Mutating a minibinder against the microcin J25-processing protein McjB

A cysteine followed by two aspartates marks the binding site on our target, a bacterial protein containing the C-terminal domain of the microcin J25-processing protein McjB. None of these binders has been made or assayed, so every structure and outcome is a prediction.

Target sequence: MGNLQELVLNFRRVMERLNPSDFVGTSLSVSKFPSACCDDASQILAAYLTDNGFSGAALIRGEYGGKSEELHSHVWLDLDGFKIDVTADQFNKRGYDNPSVIIAQENEFLETFETTNDGIADFRIHLKDYSDPGLESDFESCYKVVLSHLSAQA

Starting binder, 87 residues: MKKRFKYLFGKVRHFLDQFNFPPFKPFDSDDFDDIMSSPFPLEFFEELFEELKEELEELEENGDDDDEAVDELRRFLELFFKLMKKR

Computed backbone of the complex, before any changes:
């Protein structure tokens, strides 16, 4: 648990320093993290967790969340019953008060969404069903950028 | 396949939740269900794309827009087309 928390916090810290111009071909190249990149960031985080001993995170797709079902879609991870979310504070401009990192078995905000388990979240596995080698390559490129900055923190 | 379409549709919804559009919303949960069961989901994306293009043109014409918002919308449209075309 403490090692998992350290990995997620380090990932979030690196993502906060990176900009759209550092990435290609994913939502990370469109908006400044944490805005509008919950799906792609979660898949990359899942790969990072897998490479550091925490495999098997599921990609959770939530729909129609918030107090009035006004939040159309949000994505996060489930690892062994823990919700892991590094982008929930993107909604704070809507009046929410989410922390930058959620690691919890229960969370009132995330529980407002209607959820679907979208399978293994690690992009190297998740994207195989897409039949889109270019997208796989763009995710790999994004992951390498993130890893280079995570290594510099060591 | 259905997973790739869900991913692409999610990109649109994630962006729309964050980008400050006019109060007009092109679809809701009923529209999504109709699209997922329809043989013609491309038509919905074309309509959504035209609405986003009109918003970009309006932002560029008014001169009151945030330059970053214009650039962000432009980058989103470029990503959207890239994902629609498959490589």
């Amino acid at each position: 648990m403490g090692n998992l928390q350290e990995l997620v916090l380090n990932f979030r810290r690196v993502m906060e320093r990176l900009n759209p111009s550092d990435f290609v071909g994913t939502s990370l190249s469109v908006s400044k993290f944490p805005s509008a990149c919950c799906d792609d960031a979660s898949q990359i985080l899942a790969a990072y967790l897998t490479d550091n001993g925490f495999s098997g995170a599921a990609l959770i797709r939530g729909e129609y969340g918030g107090k009035s079902e006004e939040l159309h879609s949000h994505v996060w991870l489930d690892l062994d019953g823990f919700k892991i979310d590094v982008t929930a504070d993107q909604f704070n401009k809507r009046g929410y008060d989410n922390p930058s990192v959620i690691i919890a078995q229960e969370n009132e905000f995330l529980e407002t969404f209607e959820t679907t388990n979208d399978g293994i979240a690690d992009f190297r596995i998740h994207l195989k069903d897409y039949s889109d080698p270019g997208l796989e390559s763009d995710f790999e490129s994004c992951y390498k950028v993130v890893l280079s900055h995570l290594s510099a923190q060591a | 396949m259905k997973k790739r379409f869900k991913y692409l549709f999610g990109k649109v919804r994630h962006f729309l939740d964050q980008f400050n559009f006019p109060p007009f919303k092109p679809f809701d949960s009923d529209d999504f269900d109709d699209i997922m069961s329809s043989p013609f989901p491309l038509e919905f994306f074309e309509e959504l794309f035209e609405e986003l293009k009109e918003e970009l043109e309006e932002l560029e014409e008014n001169g009151d827009d945030d330059d970053e918002a214009v650039d962000e919308l432009r980058r989103f449209l470029e990503l959207f087309f890239k994902l629609m075309k498959k490589r």

The binder's first helix runs past the target's Cys38, Asp39 and Asp40, while its fourth helix lies against the target's Gly25, Val30 and Asp138. Each design adds mutations to the reference, meaning the best binder so far, and is compared with it. Mutated residues always belong to the binder.

1. Q: Gly10 in the first helix and Leu48 in the third have no lasting contact with the target. What does Gly10Ser/Leu48Ile do? A: Predicted affinity is about the same, and the starting binder remains the reference. Ser10 only grazes the target's Arg61 and Ser73, and Ile48 finds no partner. The binder shifts and trades some contacts for others, apparently with little net effect.

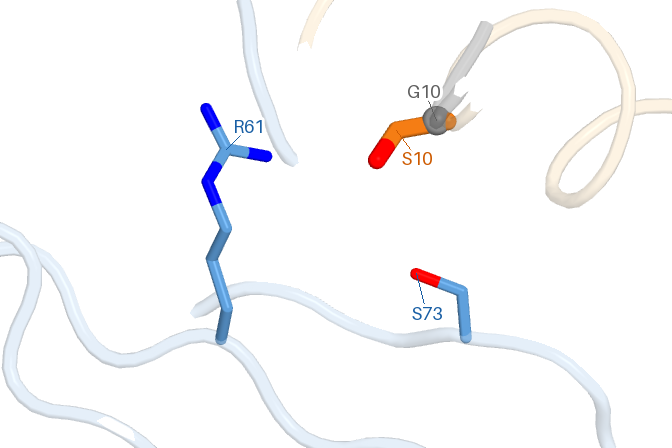
Gly10Ser beside target Arg61 and Ser73, with the old side chain gray, the new one orange and target residues blue. Dashes in these pictures mark polar contacts in a single prediction; the text counts only contacts that most of the models share.

2. Q: In the first helix, binder Tyr7 nestles among the target's Asp39, Asp40, Tyr130, Leu135 and Phe139 and hydrogen-bonds to Asp40. Binder Arg13 forms a salt bridge with target Glu63 and contacts Tyr64, His72 and Ser73. How does Tyr7Trp/Arg13Asp fare? A: Predicted affinity falls sharply. The model cannot place this binder reliably, so there are no new contacts to interpret, and either mutation could be responsible.

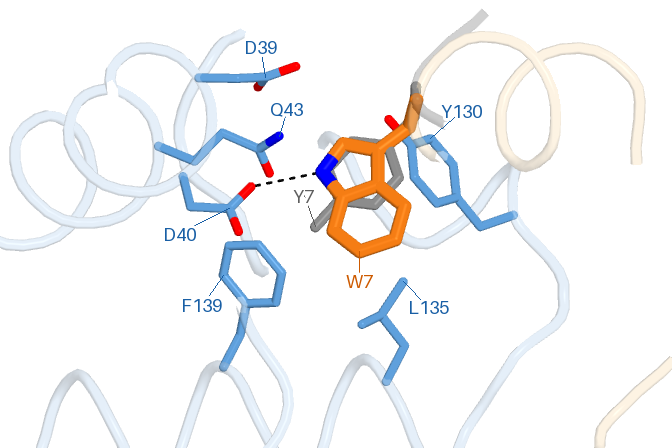
Tyr7Trp among target Asp39, Asp40, Tyr130, Leu135 and Phe139.

3. Q: What about Tyr7Trp/Glu51Arg, which replaces the same tyrosine along with a third-helix glutamate that has no target partner? A: The design is far less likely to bind, by the model, and again has no trustworthy placement. Suspicion falls on the shared tryptophan, which is bulkier than tyrosine and lacks the hydroxyl that reaches target Asp40.

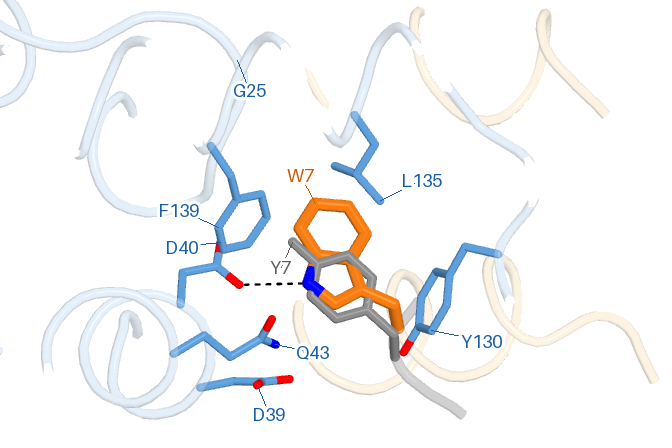
Tyr7Trp with target Gly25, Asp39, Asp40, Tyr130 and Phe139.

4. Q: On the fourth helix, binder Glu72 touches target Val30 and hydrogen-bonds to Ser31, while binder Lys82 pairs with target Asp138. What follows from Glu72Lys/Lys82Arg? A: Predicted affinity hardly moves, and the reference stands. Lys72 merely brushes Val30, while Arg82 keeps the salt bridge and adds contact with target Gly25. A loss at one position may offset a gain at the other.

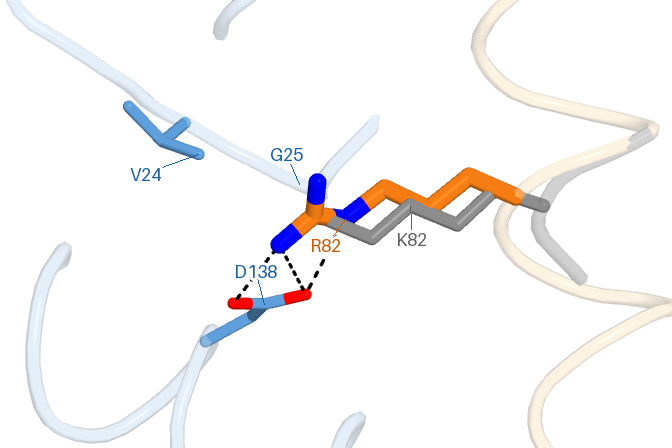
Lys82Arg near target Val24, Gly25 and Asp138.

5. Q: Binder Lys11, in the first helix, touches target Ser27 and forms a salt bridge with Asp40, and binder Arg13 has its bridge to target Glu63. What happens with Lys11Gln/Arg13Asp? A: Predicted affinity rises, and this design becomes the reference. Gln11 hydrogen-bonds to Asp40, while Asp13 just reaches target Ser73. Both salt bridges are gone, but the binder's Pro26 and Asp28 now meet the target's His72 and Tyr64. Perhaps removing the long arginine lets that loop approach, though neither mutation is tested alone. Since Asp13 is acceptable here, tryptophan looks the likelier problem in design 2.

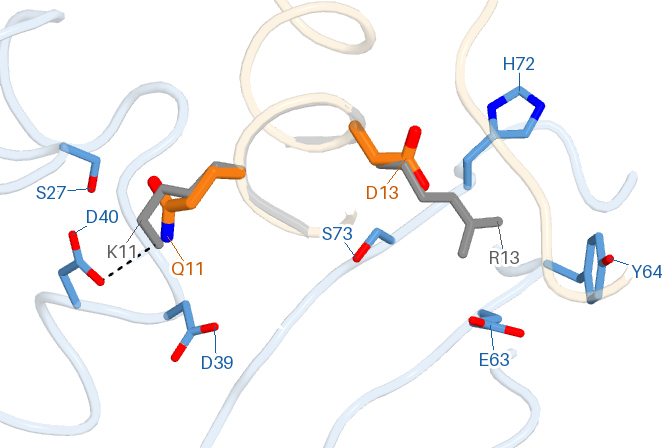
Lys11Gln/Arg13Asp with target Ser27, Asp40, Glu63, Tyr64, His72 and Ser73.

6. Q: Binder His14, in the first helix, lies against target Ala36, Cys38 and Asp39 and hydrogen-bonds to Ser73. Phe27, in a binder loop, skims target His72. What is the effect of His14Asn/Phe27Ala? A: Predicted affinity is lower. Asn14 hydrogen-bonds to the target's Gln90 and the backbone of Cys37 and Cys38 but loses Ser73, and Ala27 makes no lasting contact. The new bonds may not make up for the histidine ring's fit.

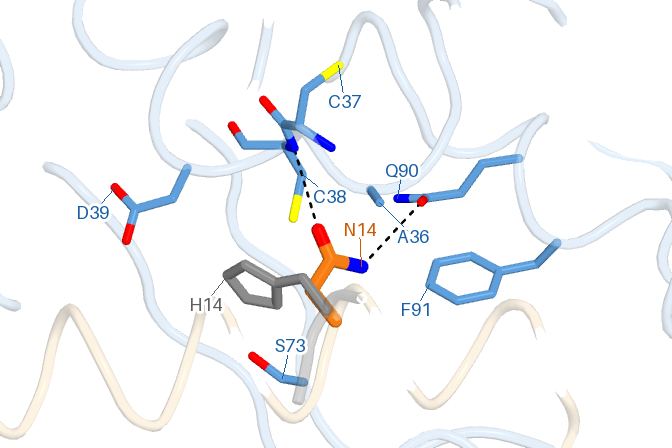
His14Asn beside target Ala36, Cys37, Cys38, Ser73 and Gln90.

7. Q: Further along the first helix, binder Phe15 rests on target Val30, and binder Asp17 hydrogen-bonds to target His72, Ser73 and Arg94. Where does Phe15Ile/Asp17Ser lead? A: Predicted affinity falls steeply. Ile15 meets target Ala36 instead of Val30, and Ser17 keeps the bonds involving backbone but loses the His72 side chain. The binder shifts and its Gln11 lets go of target Asp40, suggesting that one or both original residues help seat the helix.

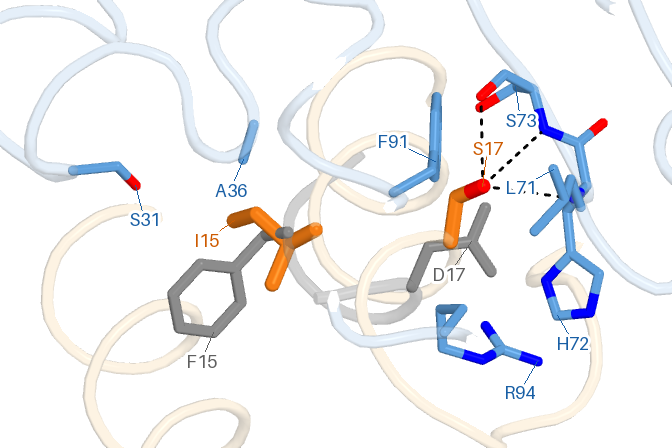
Phe15Ile/Asp17Ser with target Ala36, His72, Ser73 and Arg94.

8. Q: Tyr7Phe/Phe15Val removes the hydroxyl that bonds to target Asp40 and shrinks the side chain on target Val30. How does the binder respond? A: By the model, it is much less likely to bind. No dependable arrangement of the complex emerges, so contacts cannot tell us how the two mutations share the loss.

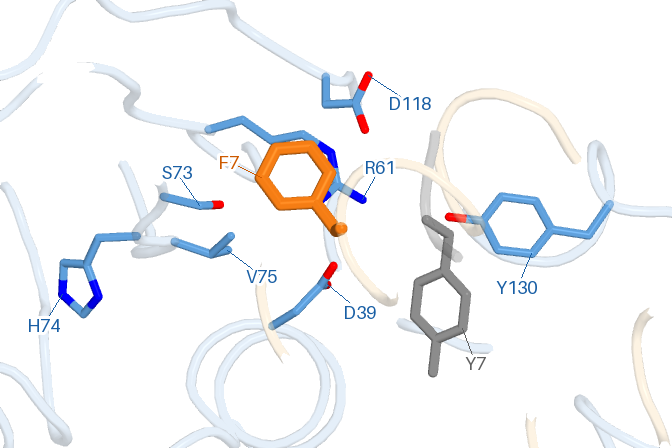
Tyr7Phe overlaid on the reference pose, with target Asp39, Arg61, Ser73 and Tyr130.

9. Q: Binder Lys3, early in the first helix, touches target Tyr130 and pairs with Asp129, while binder Phe15 sits on target Val30. What comes of Lys3Tyr/Phe15Trp? A: Predicted affinity is far lower. Tyr3 cannot form the salt bridge and makes only glancing contact, and Trp15 moves to target Ala36. Smaller and larger replacements for Phe15 have now all accompanied large losses, which suggests a need for its particular shape, although each comes with a second mutation.

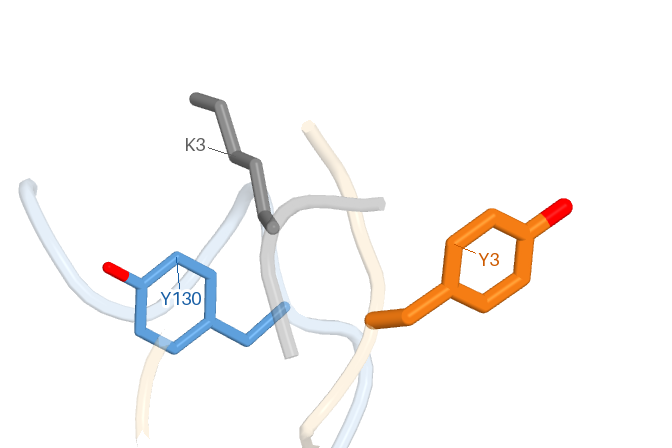
Lys3Tyr near target Tyr130, with the earlier binder overlaid on the new pose.

10. Q: Binder Phe19, ending the first helix, lightly touches target Ser31, and the binder's terminal Arg87 grazes target Tyr130 and Ser131. What does Phe19Gly/Arg87Lys do? A: Predicted affinity falls a long way, and the model finds no convincing placement. Such faint contacts do not explain the result. Glycine may loosen the helix or remove packing within the binder itself.

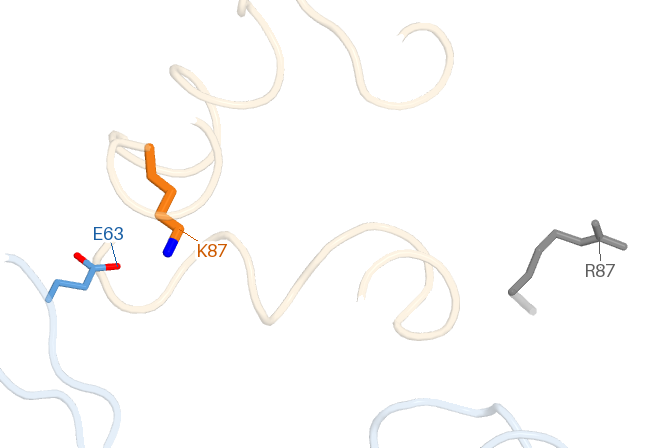
Arg87Lys overlaid on the reference pose, with target Glu63.

11. Q: Asp28, in a binder loop, leans on target Tyr64, and Phe76, in the binder's fourth helix, just reaches target Val30. How does Asp28Trp/Phe76Lys compare? A: It is far less likely to bind, by the model. Trp28 leaves Tyr64 and only skims target Glu63. Lys76 contacts Val30 and hydrogen-bonds to target Ser31, but binder Phe15 loses its hold on Val30. A charged side chain may disturb this nonpolar cluster, though the loop mutation could also contribute.

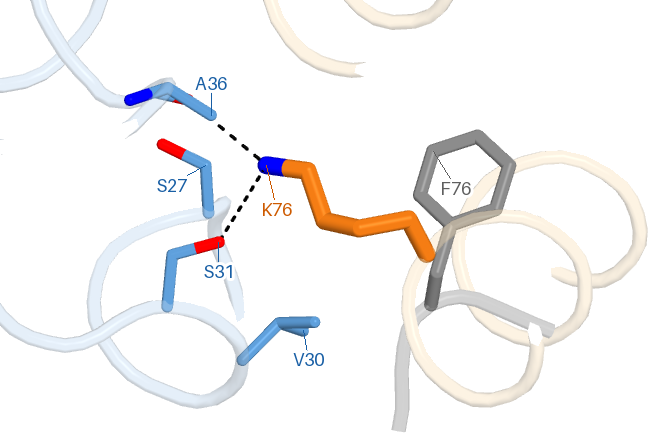
Phe76Lys beside target Ser27, Val30, Ser31 and Ala36.

12. Q: Binder Gln11 hydrogen-bonds to target Asp40, and binder Lys82 pairs with target Asp138. What should we expect from Gln11Asn/Lys82Ile? A: Predicted affinity is much lower, and the complex is too uncertain for its contacts to be read. Asparagine may be too short to reach Asp40, and isoleucine cannot form a salt bridge, so either could account for the drop.

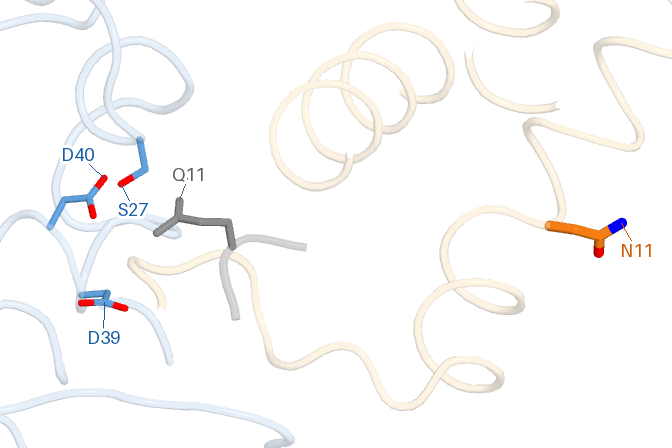
Gln11Asn overlaid on the reference pose, with target Ser27, Asp39 and Asp40.

13. Q: Tyr7Phe/Glu72Met changes the residues that hydrogen-bond to target Asp40 and Ser31, respectively. What is the result? A: Predicted affinity falls sharply. Phe7 still touches the target's Asp39, Tyr130 and Phe139 but loses Asp40 and Leu135, while Met72 touches Ser31 without bonding to it. Every replacement of Tyr7 so far lacks the hydroxyl and accompanies a large loss, so an aromatic ring alone seems insufficient.

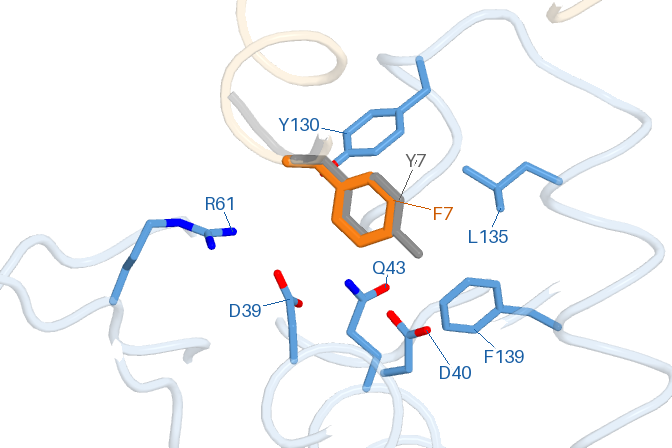
Tyr7Phe among target Asp39, Asp40, Tyr130, Leu135 and Phe139.

14. Q: Phe19Leu/Glu72Met alters two binder residues at target Ser31, the first grazing it and the second bonding to it. How does this pair fare? A: Predicted affinity is lower. Leu19 has no lasting contact, Met72 lies against target Val30 and Ser31 without the hydrogen bond, and binder Phe15 loses Val30. The drop is smaller than in design 13, which shares Met72, so Tyr7Phe probably adds to the damage there.

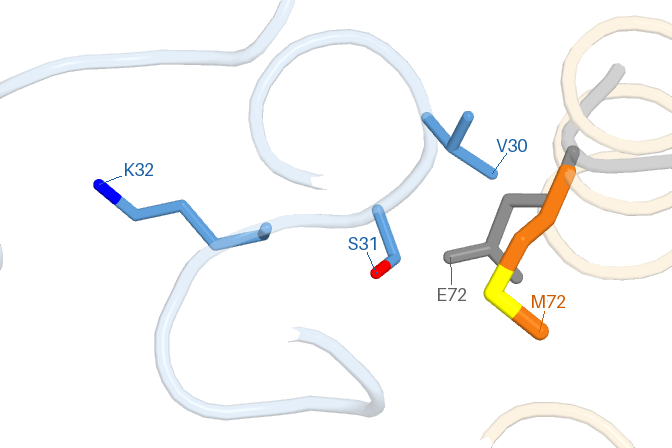
Glu72Met beside target Val30, Ser31 and Lys32.

15. Q: Binder Arg4, in the first helix, touches target Tyr130 and forms a salt bridge with Asp132. Binder Lys86, in the fourth, contacts target Asp132 and Gly134. What happens with Arg4Glu/Lys86Gln? A: The design is more likely to bind, by the model, and becomes the reference. Glu4 stays on Tyr130 and Gln86 on Asp132. Binder Lys3 gains target His126, and binder Asp13 now hydrogen-bonds to target His72 and Ser73, although the Arg4 bridge and some other contacts disappear. The mutated residues' own contacts do not explain the gain. One possibility is less repulsion between the binder's two strongly positive ends.

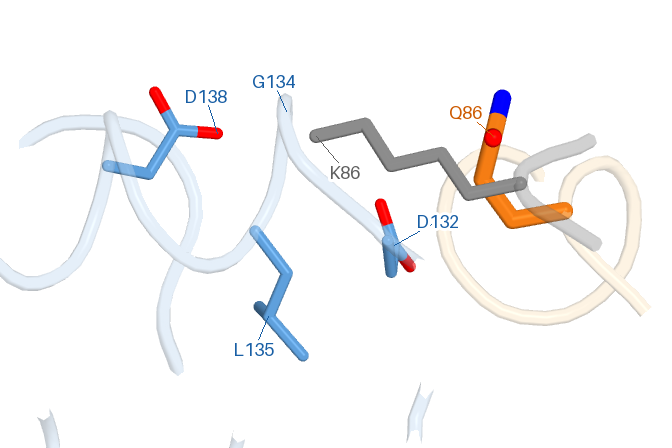
Lys86Gln near target Asp132, Gly134, Leu135 and Asp138.

16. Q: Binder His14 still sits against target Ala36, Cys38 and Ser73, while Asn20, in a binder loop, has no partner. What follows from His14Glu/Asn20Glu? A: Predicted affinity falls. Glu20 stays unengaged. Glu14 bonds to the backbone of target Asp39 but brings its negative charge close to that aspartate, which is probably unfavorable. Like Asn14, it also gives up the ring and the bond to Ser73.

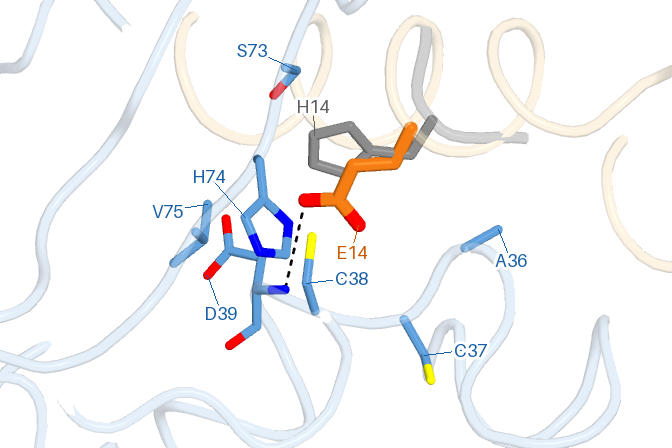
His14Glu beside target Ala36, Cys38, Asp39 and Ser73.

17. Q: Neither Pro23, in a binder loop, nor Glu47, in its third helix, keeps contact with the target. What does Pro23Ile/Glu47Gly do? A: Predicted affinity is lower, so the reference stays. The new residues have no partners either, yet contacts elsewhere are lost, including binder Phe32 with target Tyr64. Removing a proline and putting glycine in a helix may make the binder less rigid.

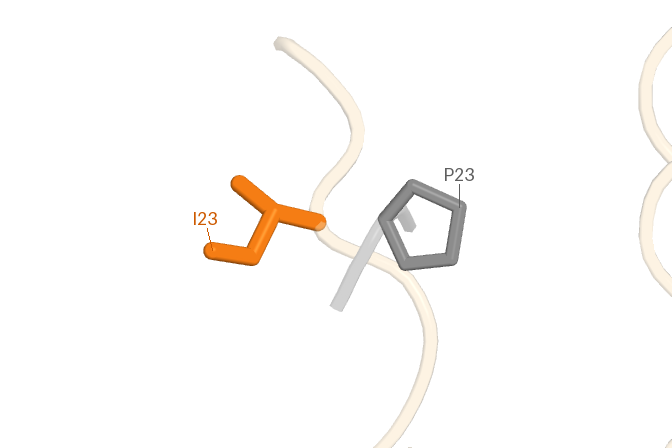
Pro23Ile, with the earlier binder overlaid on the new pose and no target residue close enough to show.

The best binder is design 15, which carries Arg4Glu/Lys11Gln/Arg13Asp/Lys86Gln. Its predicted affinity is far higher than the starting binder's, and its interface is modelled with confidence.

Final sequence: MKKEFKYLFGQVDHFLDQFNFPPFKPFDSDDFDDIMSSPFPLEFFEELFEELKEELEELEENGDDDDEAVDELRRFLELFFKLMKQR

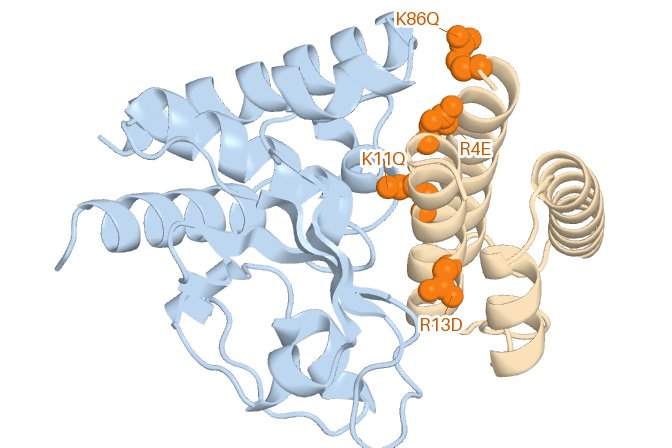
The final complex, with the target pale blue, the binder pale orange and side chains that differ from the start as orange spheres.

What does this target want from a binder? Because the mutations come in pairs, preferences at single positions are inferences. Along the binder's first helix, the predictions favor tyrosine at 7, with its ring among target Tyr130, Leu135 and Phe139 and its hydroxyl on Asp40. They favor glutamine at 11 to reach that same aspartate, a short aspartate at 13 by target His72 and Ser73, histidine at 14 against target Cys38, and phenylalanine at 15 on target Val30. The best binder also keeps Lys3 and Asp17, paired with target Asp129 and Arg94.

On the fourth helix, the favored arrangement has nonpolar Phe76 and Leu79 around target Val30 and a positive side chain, lysine or arginine, at 82 facing target Asp138. Yet an acidic site does not call for positive charge everywhere, since all four retained mutations replace a lysine or arginine. The predictions argue against other aromatic residues at 7, resizing 15, an acid at 14 beside target Asp39, and a charge at 76. They also suggest keeping new glycines out of the helices, even where the original residue hardly meets the target.